Nanobody substitutions at the surface of 8-oxo-dGTP diphosphatase

Target, 8-oxo-dGTP diphosphatase from Gammaproteobacteria: MISECVSFLLIQDEQVLLEKRADDKASDPSLIAIPGGHIEPGESQLDTLIRELKEELDVIPDSHHYLCSLYHPTNELQLIHYYVIPSWTGQIKSLEAETVFWHEMQSAPIDVAADVVAVSEYFRVYSSL

Starting nanobody: QVQLQESGGGLVQPGSSLRLSCAASGFTFDFYRMHWVRQAPGKGPEWVSSINLLGNSTNYATSVKGRFSISRDNPSKTLYLQMNSLRPEDSAVYYCAAIGYGKGRRERPEYDYRGQGTQVTVSS

Predicted structure:
Amino acid sequence: MISECVSFLLIQDEQVLLEKRADDKASDPSLIAIPGGHIEPGESQLDTLIRELKEELDVIPDSHHYLCSLYHPTNELQLIHYYVIPSWTGQIKSLEAETVFWHEMQSAPIDVAADVVAVSEYFRVYSSL
Amino acid sequence: QVQLQESGGGLVQPGSSLRLSCAASGFTFDFYRMHWVRQAPGKGPEWVSSINLLGNSTNYATSVKGRFSISRDNPSKTLYLQMNSLRPEDSAVYYCAAIGYGKGRRERPEYDYRGQGTQVTVSS
Repeated sequence: MISECVSFLLIQDEQVLLEKRADDKASDPSLIAIPGGHIEPGESQLDTLIRELKEELDVIPDSHHYLCSLYHPTNELQLIHYYVIPSWTGQIKSLEAETVFWHEMQSAPIDVAADVVAVSEYFRVYSSL
Repeated sequence: QVQLQESGGGLVQPGSSLRLSCAASGFTFDFYRMHWVRQAPGKGPEWVSSINLLGNSTNYATSVKGRFSISRDNPSKTLYLQMNSLRPEDSAVYYCAAIGYGKGRRERPEYDYRGQGTQVTVSS
């Protein structure tokens, strides 16, 4: 049916944290996305957010703010819940992705269509603050 | 029904240029990372180049870097490969291919869609 996911925009100095994933499709070197993952059975969105931040980045969010939820049509329809994470405890590590890196949001070379929309929504909400 | 239709191949001399096109229909082209893959007779497929959704990030195999340029035009749903300084070893059938990425790891490592290909032959 619908696959539910959580994705998180860690924000620092007007940059967003992106992950670079190795694609198992042979020799294509990498793809770029906002970090996130599937909601597991029995988890709330907050449960997923905390678990994925720890599993992927080894951090605990100090705060979190709901941003938007977006449908993302793939072979399976995903519903992705986006959260803004303005501060966290711990030093960011890349535990699942090939690497993570900070990038300017407007020029981010993102490979997931919903993530592009989420960045636009971040600017729409936060640009006048 | 999904279609990827390559065109622009041909027989050319070494040092020539060609521009390949790939016209897409039947899916949301803008949501897909696009690729060029080539296959010479008796060899396995060789990844050539890729381009992200927005066209602002490109990657190339070392064998073609500096000579080939990938681009896309999302309004016209078309992928391009500009091939300059062609060499005999560039001779192959060139395919365009598409992957739509989401959250989480893909279960199948195959391209979601692939075209029928266009022949490029570089010979003296």

The site includes a loop bearing target Asp23, Lys25 and Asp28, a ridge at target His72 to Thr74, and a stretch from target Pro109 to Ala113. Binder Arg33 pairs with target Asp28 and Asp111, while binder Lys103, in CDR3, reaches into a pocket to meet target Asp115.

Numbering runs sequentially along each chain, not by an antibody scheme, and residues are the binder's unless marked as the target's. All structures and effects on binding are computed, not measured. Each mutant is built on and compared with the working design, the best so far.

1. What does S50T+N56D+I99W+Y111I do? Ser50 hydrogen-bonds to target Asp28 and Tyr111 rests on target Lys25, while Asn56 and Ile99 only graze the surface. Prediction: This is a far poorer predicted binder, and the starting design stays. The mutant cannot be placed reliably on the target, so contacts offer no explanation.

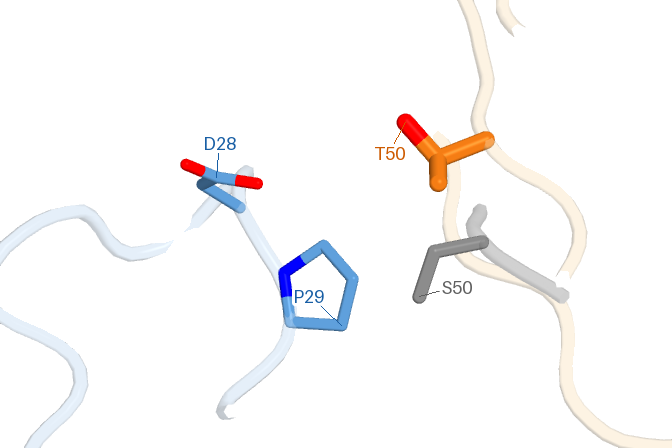
S50T near target Asp28 and Pro29, with the old side chain gray, the new one orange and target residues blue. Here and below, any dashes link polar atoms that lie close in one sampled model; the discussion ignores those that don't recur across predictions.

2. How does S57R+G100V fare? Ser57 in CDR2 skims target Pro109, and Gly100 in CDR3 skims target Thr74. Prediction: The pair is computed to be favorable and enters the working design. Val100 settles against target Thr74. Arg57 meets target Ser30, Ile32 and Pro109 and forms a salt bridge with target Asp111, though it lies near the like charge of target Lys20. Fuller packing at either position may explain the gain.

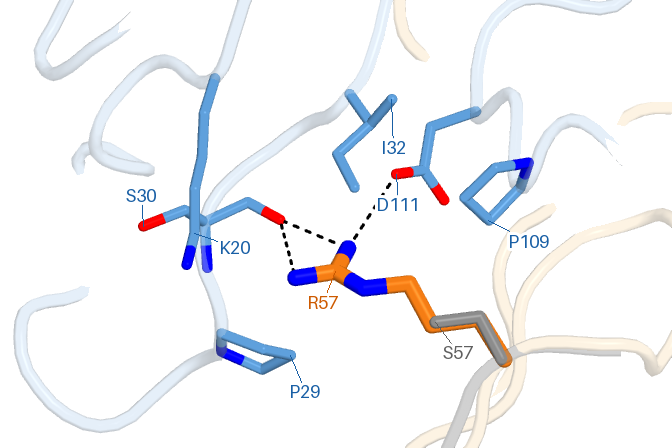
S57R among target Lys20, Ser30, Ile32, Pro109 and Asp111.

3. What follows from S50L+V100Q? Ser50 now lies against target Pro29, and Val100 against target Thr74. Prediction: Computed binding is essentially unchanged, and neither substitution is kept. Gln100 contacts target His72 and hydrogen-bonds to the backbone of target Pro73, while Leu50 only brushes target Ala26. Packing lost at Phe31 and Leu53 may offset the gains.

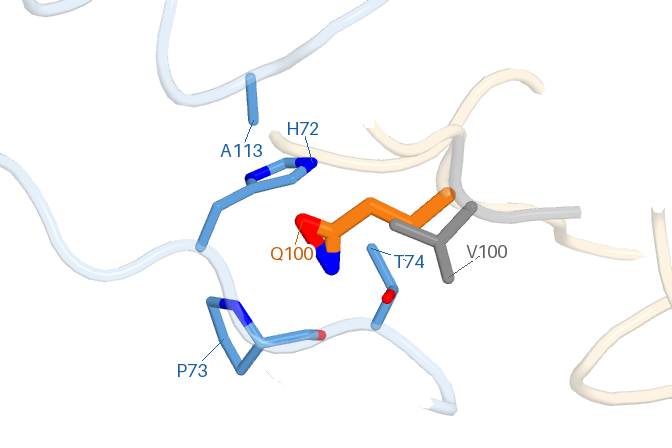
V100Q beside target His72, Pro73 and Thr74.

4. What about H35R+N52S+V100L+G102P? His35 grazes target Asp28, Asn52 grazes target Pro109 to Asp111, Val100 touches target Thr74, and the Gly102 backbone bonds to target Arg21. Prediction: A better predicted binder results, and it becomes the working design. Arg35, in CDR1, forms salt bridges with target Asp23 and Asp28. Leu100 spans the ridge, Pro102 meets target Thr74, and Ser52 meets target Pro109. Elsewhere, Glu107 pairs with target Lys25. Charge matching and wider ridge coverage plausibly help, though their shares cannot be separated.

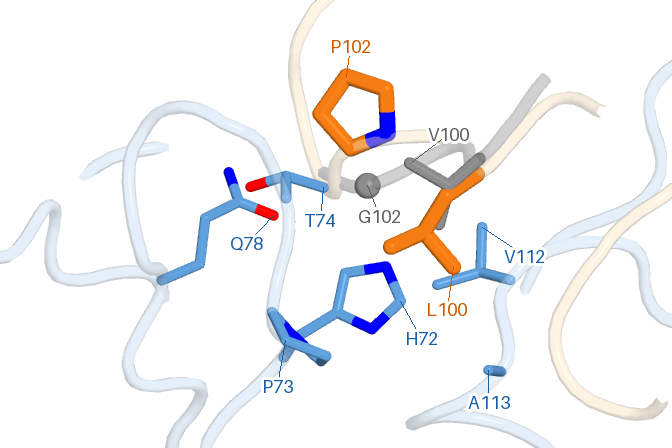
G102P and V100L with target His72, Pro73, Thr74 and Gln78.

5. How does R33S+L54Y compare? Arg33 pairs with target Asp28 and Asp111 and also contacts target Ser30 and Leu31. Leu54 hardly reaches target Gln106 and Ala108. Prediction: The change is computed to be unfavorable and is dropped. Ser33 has no lasting contact, Tyr54 stays peripheral, and Trp47 and Ser50 lose contacts with the target loop. Serine probably lacks the length and charge to link the aspartates.

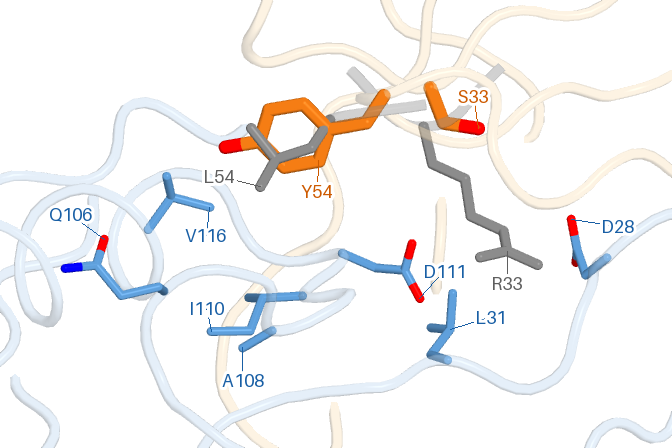
R33S and L54Y with target Asp28, Leu31, Ala108 and Asp111.

6. What is the effect of R33Y+S52I+P102L+D112E? Arg33 links target Asp28 and Asp111, Ser52 touches target Pro109, Pro102 touches target Thr74, and Asp112 skims target Asn75. Prediction: The set is computed to be strongly unfavorable and is discarded. No dependable binding arrangement emerges. Losing the Arg33 charge may contribute, as in mutant 5.

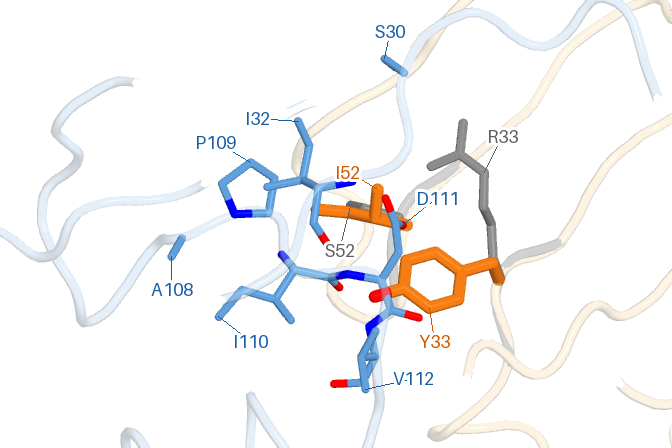
R33Y and S52I, laid onto the working design's pose, near target Ser30, Pro109 and Asp111.

7. Where does T28L+R35H+R57S+P102S lead? Thr28 has no stable contact, Arg35 pairs with target Asp23 and Asp28, Arg57 contacts target Ser30, Ile32 and Pro109, and Pro102 meets target Thr74. Prediction: It gives a poorer predicted binder, which is set aside. His35 only hydrogen-bonds to target Asp28, and Ser57 just brushes target Pro109. Ser102 still touches target Thr74, and Leu28 stays off the interface. The lost salt bridges, including that of Glu107, are a likely cost.

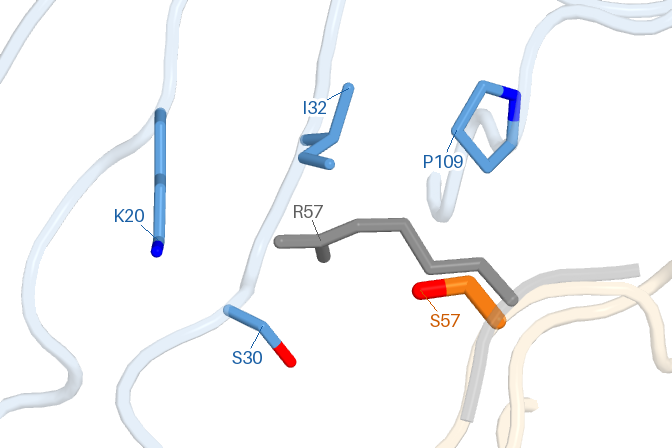
R57S near target Lys20, Ser30, Ile32 and Pro109.

8. What happens with F31H+S52R? Phe31 leans on target Ala113, and Ser52 on target Pro109. Prediction: This mutant is a much poorer predicted binder and is not kept. His31 retains its contact, and Arg52 gains a salt bridge to target Asp111 and bonds to the backbone of target Pro29 and Ser30. The contacts explain little, although Arg33 stops packing against target Asp111, so the arginines may compete.

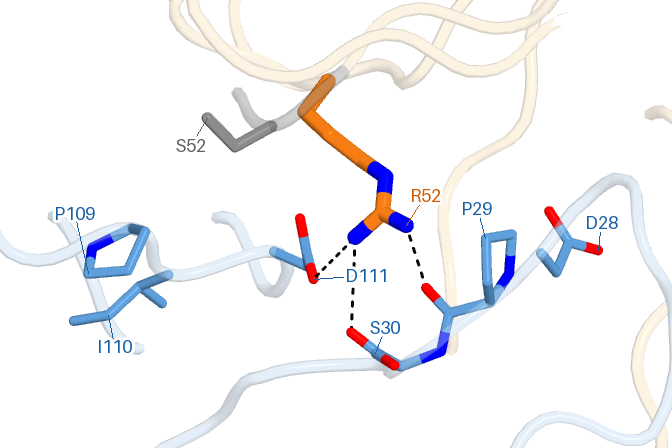
S52R among target Pro29, Ser30, Pro109 and Asp111.

9. How does L100I+P102S+R106Y+D112N turn out? Leu100 and Pro102 cover the ridge, Arg106 pairs with target Glu96, and Asp112 grazes target Asn75. Prediction: The combination is computed to be unfavorable, so the working design stands. Ile100 reaches only target His72, Ser102 hydrogen-bonds to target Thr74, Tyr106 lies against target Arg21, and Asn112 remains marginal. Thinner ridge coverage and salt bridges lost at positions 106 and 107 may be responsible.

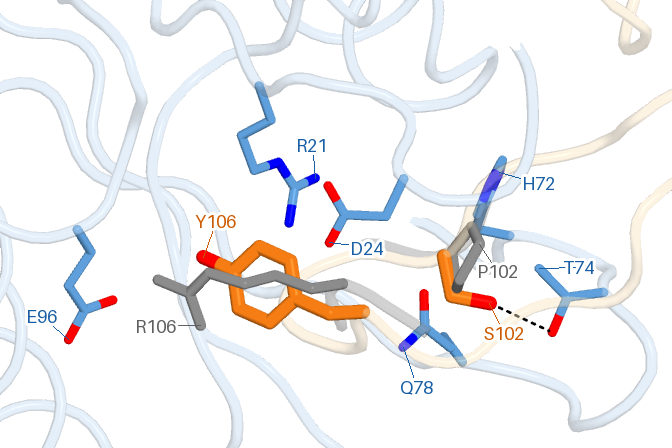
R106Y and P102S with target Arg21, Thr74 and Glu96.

10. What comes of R35H+S52K+N56M+Y101R? Arg35 pairs with target Asp23 and Asp28, Ser52 and Asn56 touch target Pro109, and Asn56 bonds to the backbone of target Ser107. Tyr101 contacts target Leu31 and His72. Prediction: A far poorer predicted binder emerges and is rejected. Its placement is too uncertain to read contacts from, though new positive charges near Arg33 could be a burden.

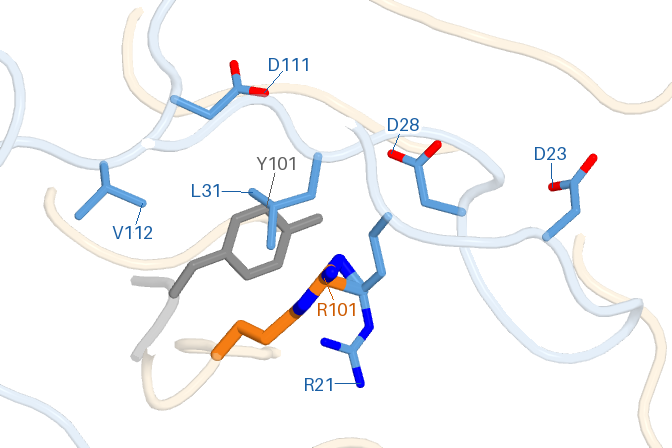
Y101R near target Arg21, Asp23, Leu31 and Asp111.

11. And L54V+L100I+P102Y+R108W? Leu54 skims target Gln106 and Ala108, Leu100 and Pro102 sit on the ridge, and Arg108 pairs with target Asp23. Prediction: Together these are computed to be highly unfavorable, and none is retained. Val54 loses touch, Ile100 again reaches only target His72, and Tyr102 meets target Thr74 and Gln78. Trp108 lies against target Arg21 and Leu31. The added aromatic contact apparently cannot replace the lost charge pairing and fit.

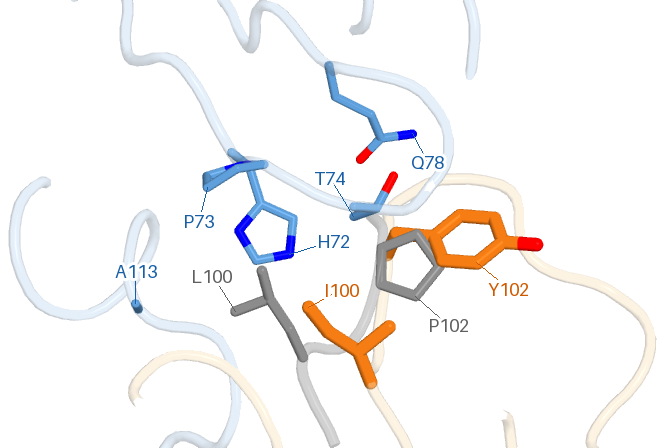
L100I and P102Y with target His72, Pro73, Thr74 and Gln78.

12. What does F31N+L100I+Y101S+P102S change? Phe31 touches target Ala113, Tyr101 contacts target Leu31 and His72, and Leu100 and Pro102 line the ridge. Prediction: The mutant is a much poorer predicted binder and goes no further. Asn31 and Ser101 keep the same partners, Ile100 misses target Thr74, and the Ser102 backbone bonds to target Arg21. Arg33 loses its salt bridge to target Asp111. That loss may matter, as may the smaller surface offered once the rings are gone.

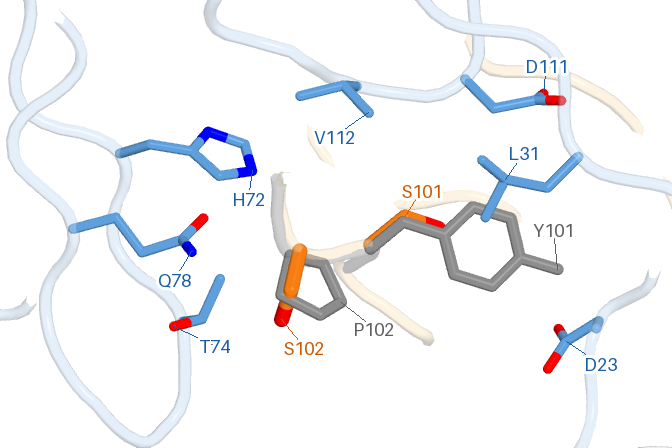
Y101S and P102S with target Leu31, His72 and Thr74.

13. How does the interface respond to N59S+P102T? Asn59 rests on target Pro29, and Pro102 on target Thr74. Prediction: The pair is computed to be very unfavorable and is left behind. Both contacts persist, and the Thr102 backbone adds a bond to target Arg21, so local contacts do not explain the drop. Ser52, Leu100 and Glu107 lose contacts, suggesting that proline's rigid ring may help position CDR3.

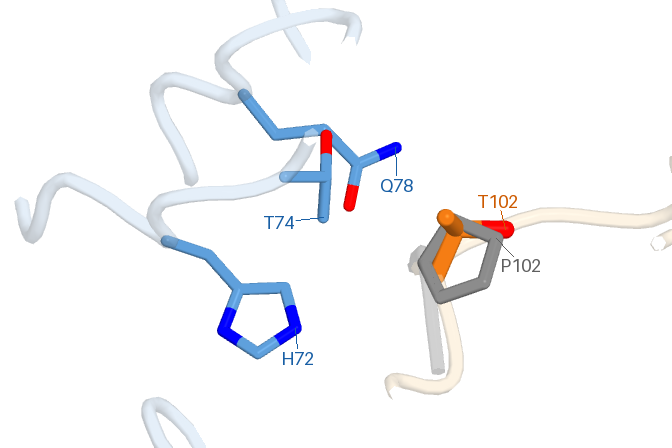
P102T beside target His72, Thr74 and Gln78.

14. What results from L53N+K103R+R106E+R108K? Leu53 lies against target Ile110, Asp111 and Ala113. Lys103 sits by target Cys5 and Ile80, hydrogen-bonds to target Ser7, Ile34 and Gln78, and pairs with target Asp115. Arg106 and Arg108 pair with target Glu96 and Asp23, respectively. Prediction: This is a far poorer predicted binder, without a trustworthy placement, and it is dropped. Arginine may be too broad for the pocket, or Glu106 may repel target Glu96, but neither cause is isolated.

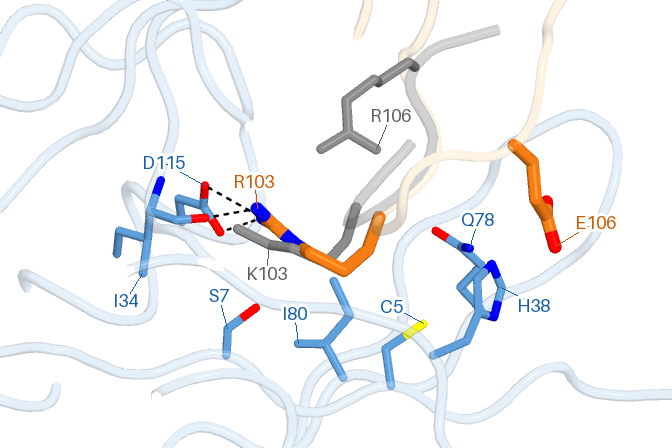
K103R and R106E with target Cys5, Ser7, His38, Ile80 and Asp115.

15. What does R57S+R105S bring? Arg57 bonds to target Ser30 and touches target Ile32 and Pro109, close to target Lys20. Arg105 grazes target His38. Prediction: The pair is computed to be favorable and is carried forward. Ser57 rests against target Pro109, and Ser105 still only skims target His38. Relief of repulsion from target Lys20 may help, although either substitution could be responsible. This suggests that the loss in mutant 7 comes from substitutions other than R57S.

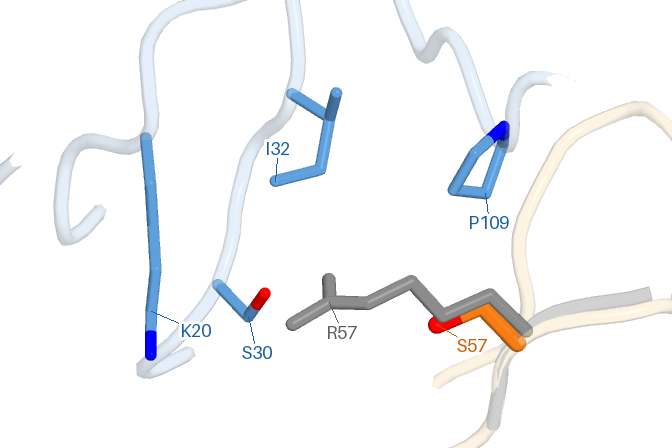
R57S with target Lys20, Ser30, Ile32 and Pro109.

The best design overall is mutant 15, which differs from the start by H35R+N52S+G100L+G102P+R105S. It is a far better predicted binder than the starting nanobody, with a confidently modelled interface.

Final sequence: QVQLQESGGGLVQPGSSLRLSCAASGFTFDFYRMRWVRQAPGKGPEWVSSISLLGNSTNYATSVKGRFSISRDNPSKTLYLQMNSLRPEDSAVYYCAAILYPKGSRERPEYDYRGQGTQVTVSS

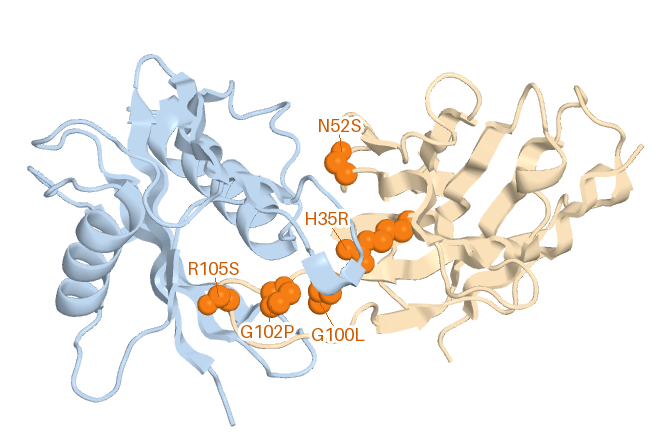
The whole final complex, target pale blue and binder pale orange, with side chains that differ from the start as orange spheres.

What does this target want from a binder? The predictions favor long, positive side chains facing its aspartates: Arg33 between target Asp28 and Asp111, Arg35 at target Asp23 and Asp28, Arg108 at target Asp23, and Lys103 in the pocket with target Asp115. Acidic Glu107 complements target Lys25. On the ridge they favor nonpolar Leu100 and rigid Pro102, with aromatic Tyr101 on target Leu31 and Phe31 on target Ala113. Small serines at positions 52 and 57 suffice beside target Pro109.

The predictions disfavor mutants that remove those arginines, put a bulky residue in place of Ser52, exchange Leu100 for isoleucine or replace Pro102. Because substitutions always come in groups here, each preference is an inference. Extra contacts alone are a weak guide, since a new salt bridge can accompany much poorer predicted binding.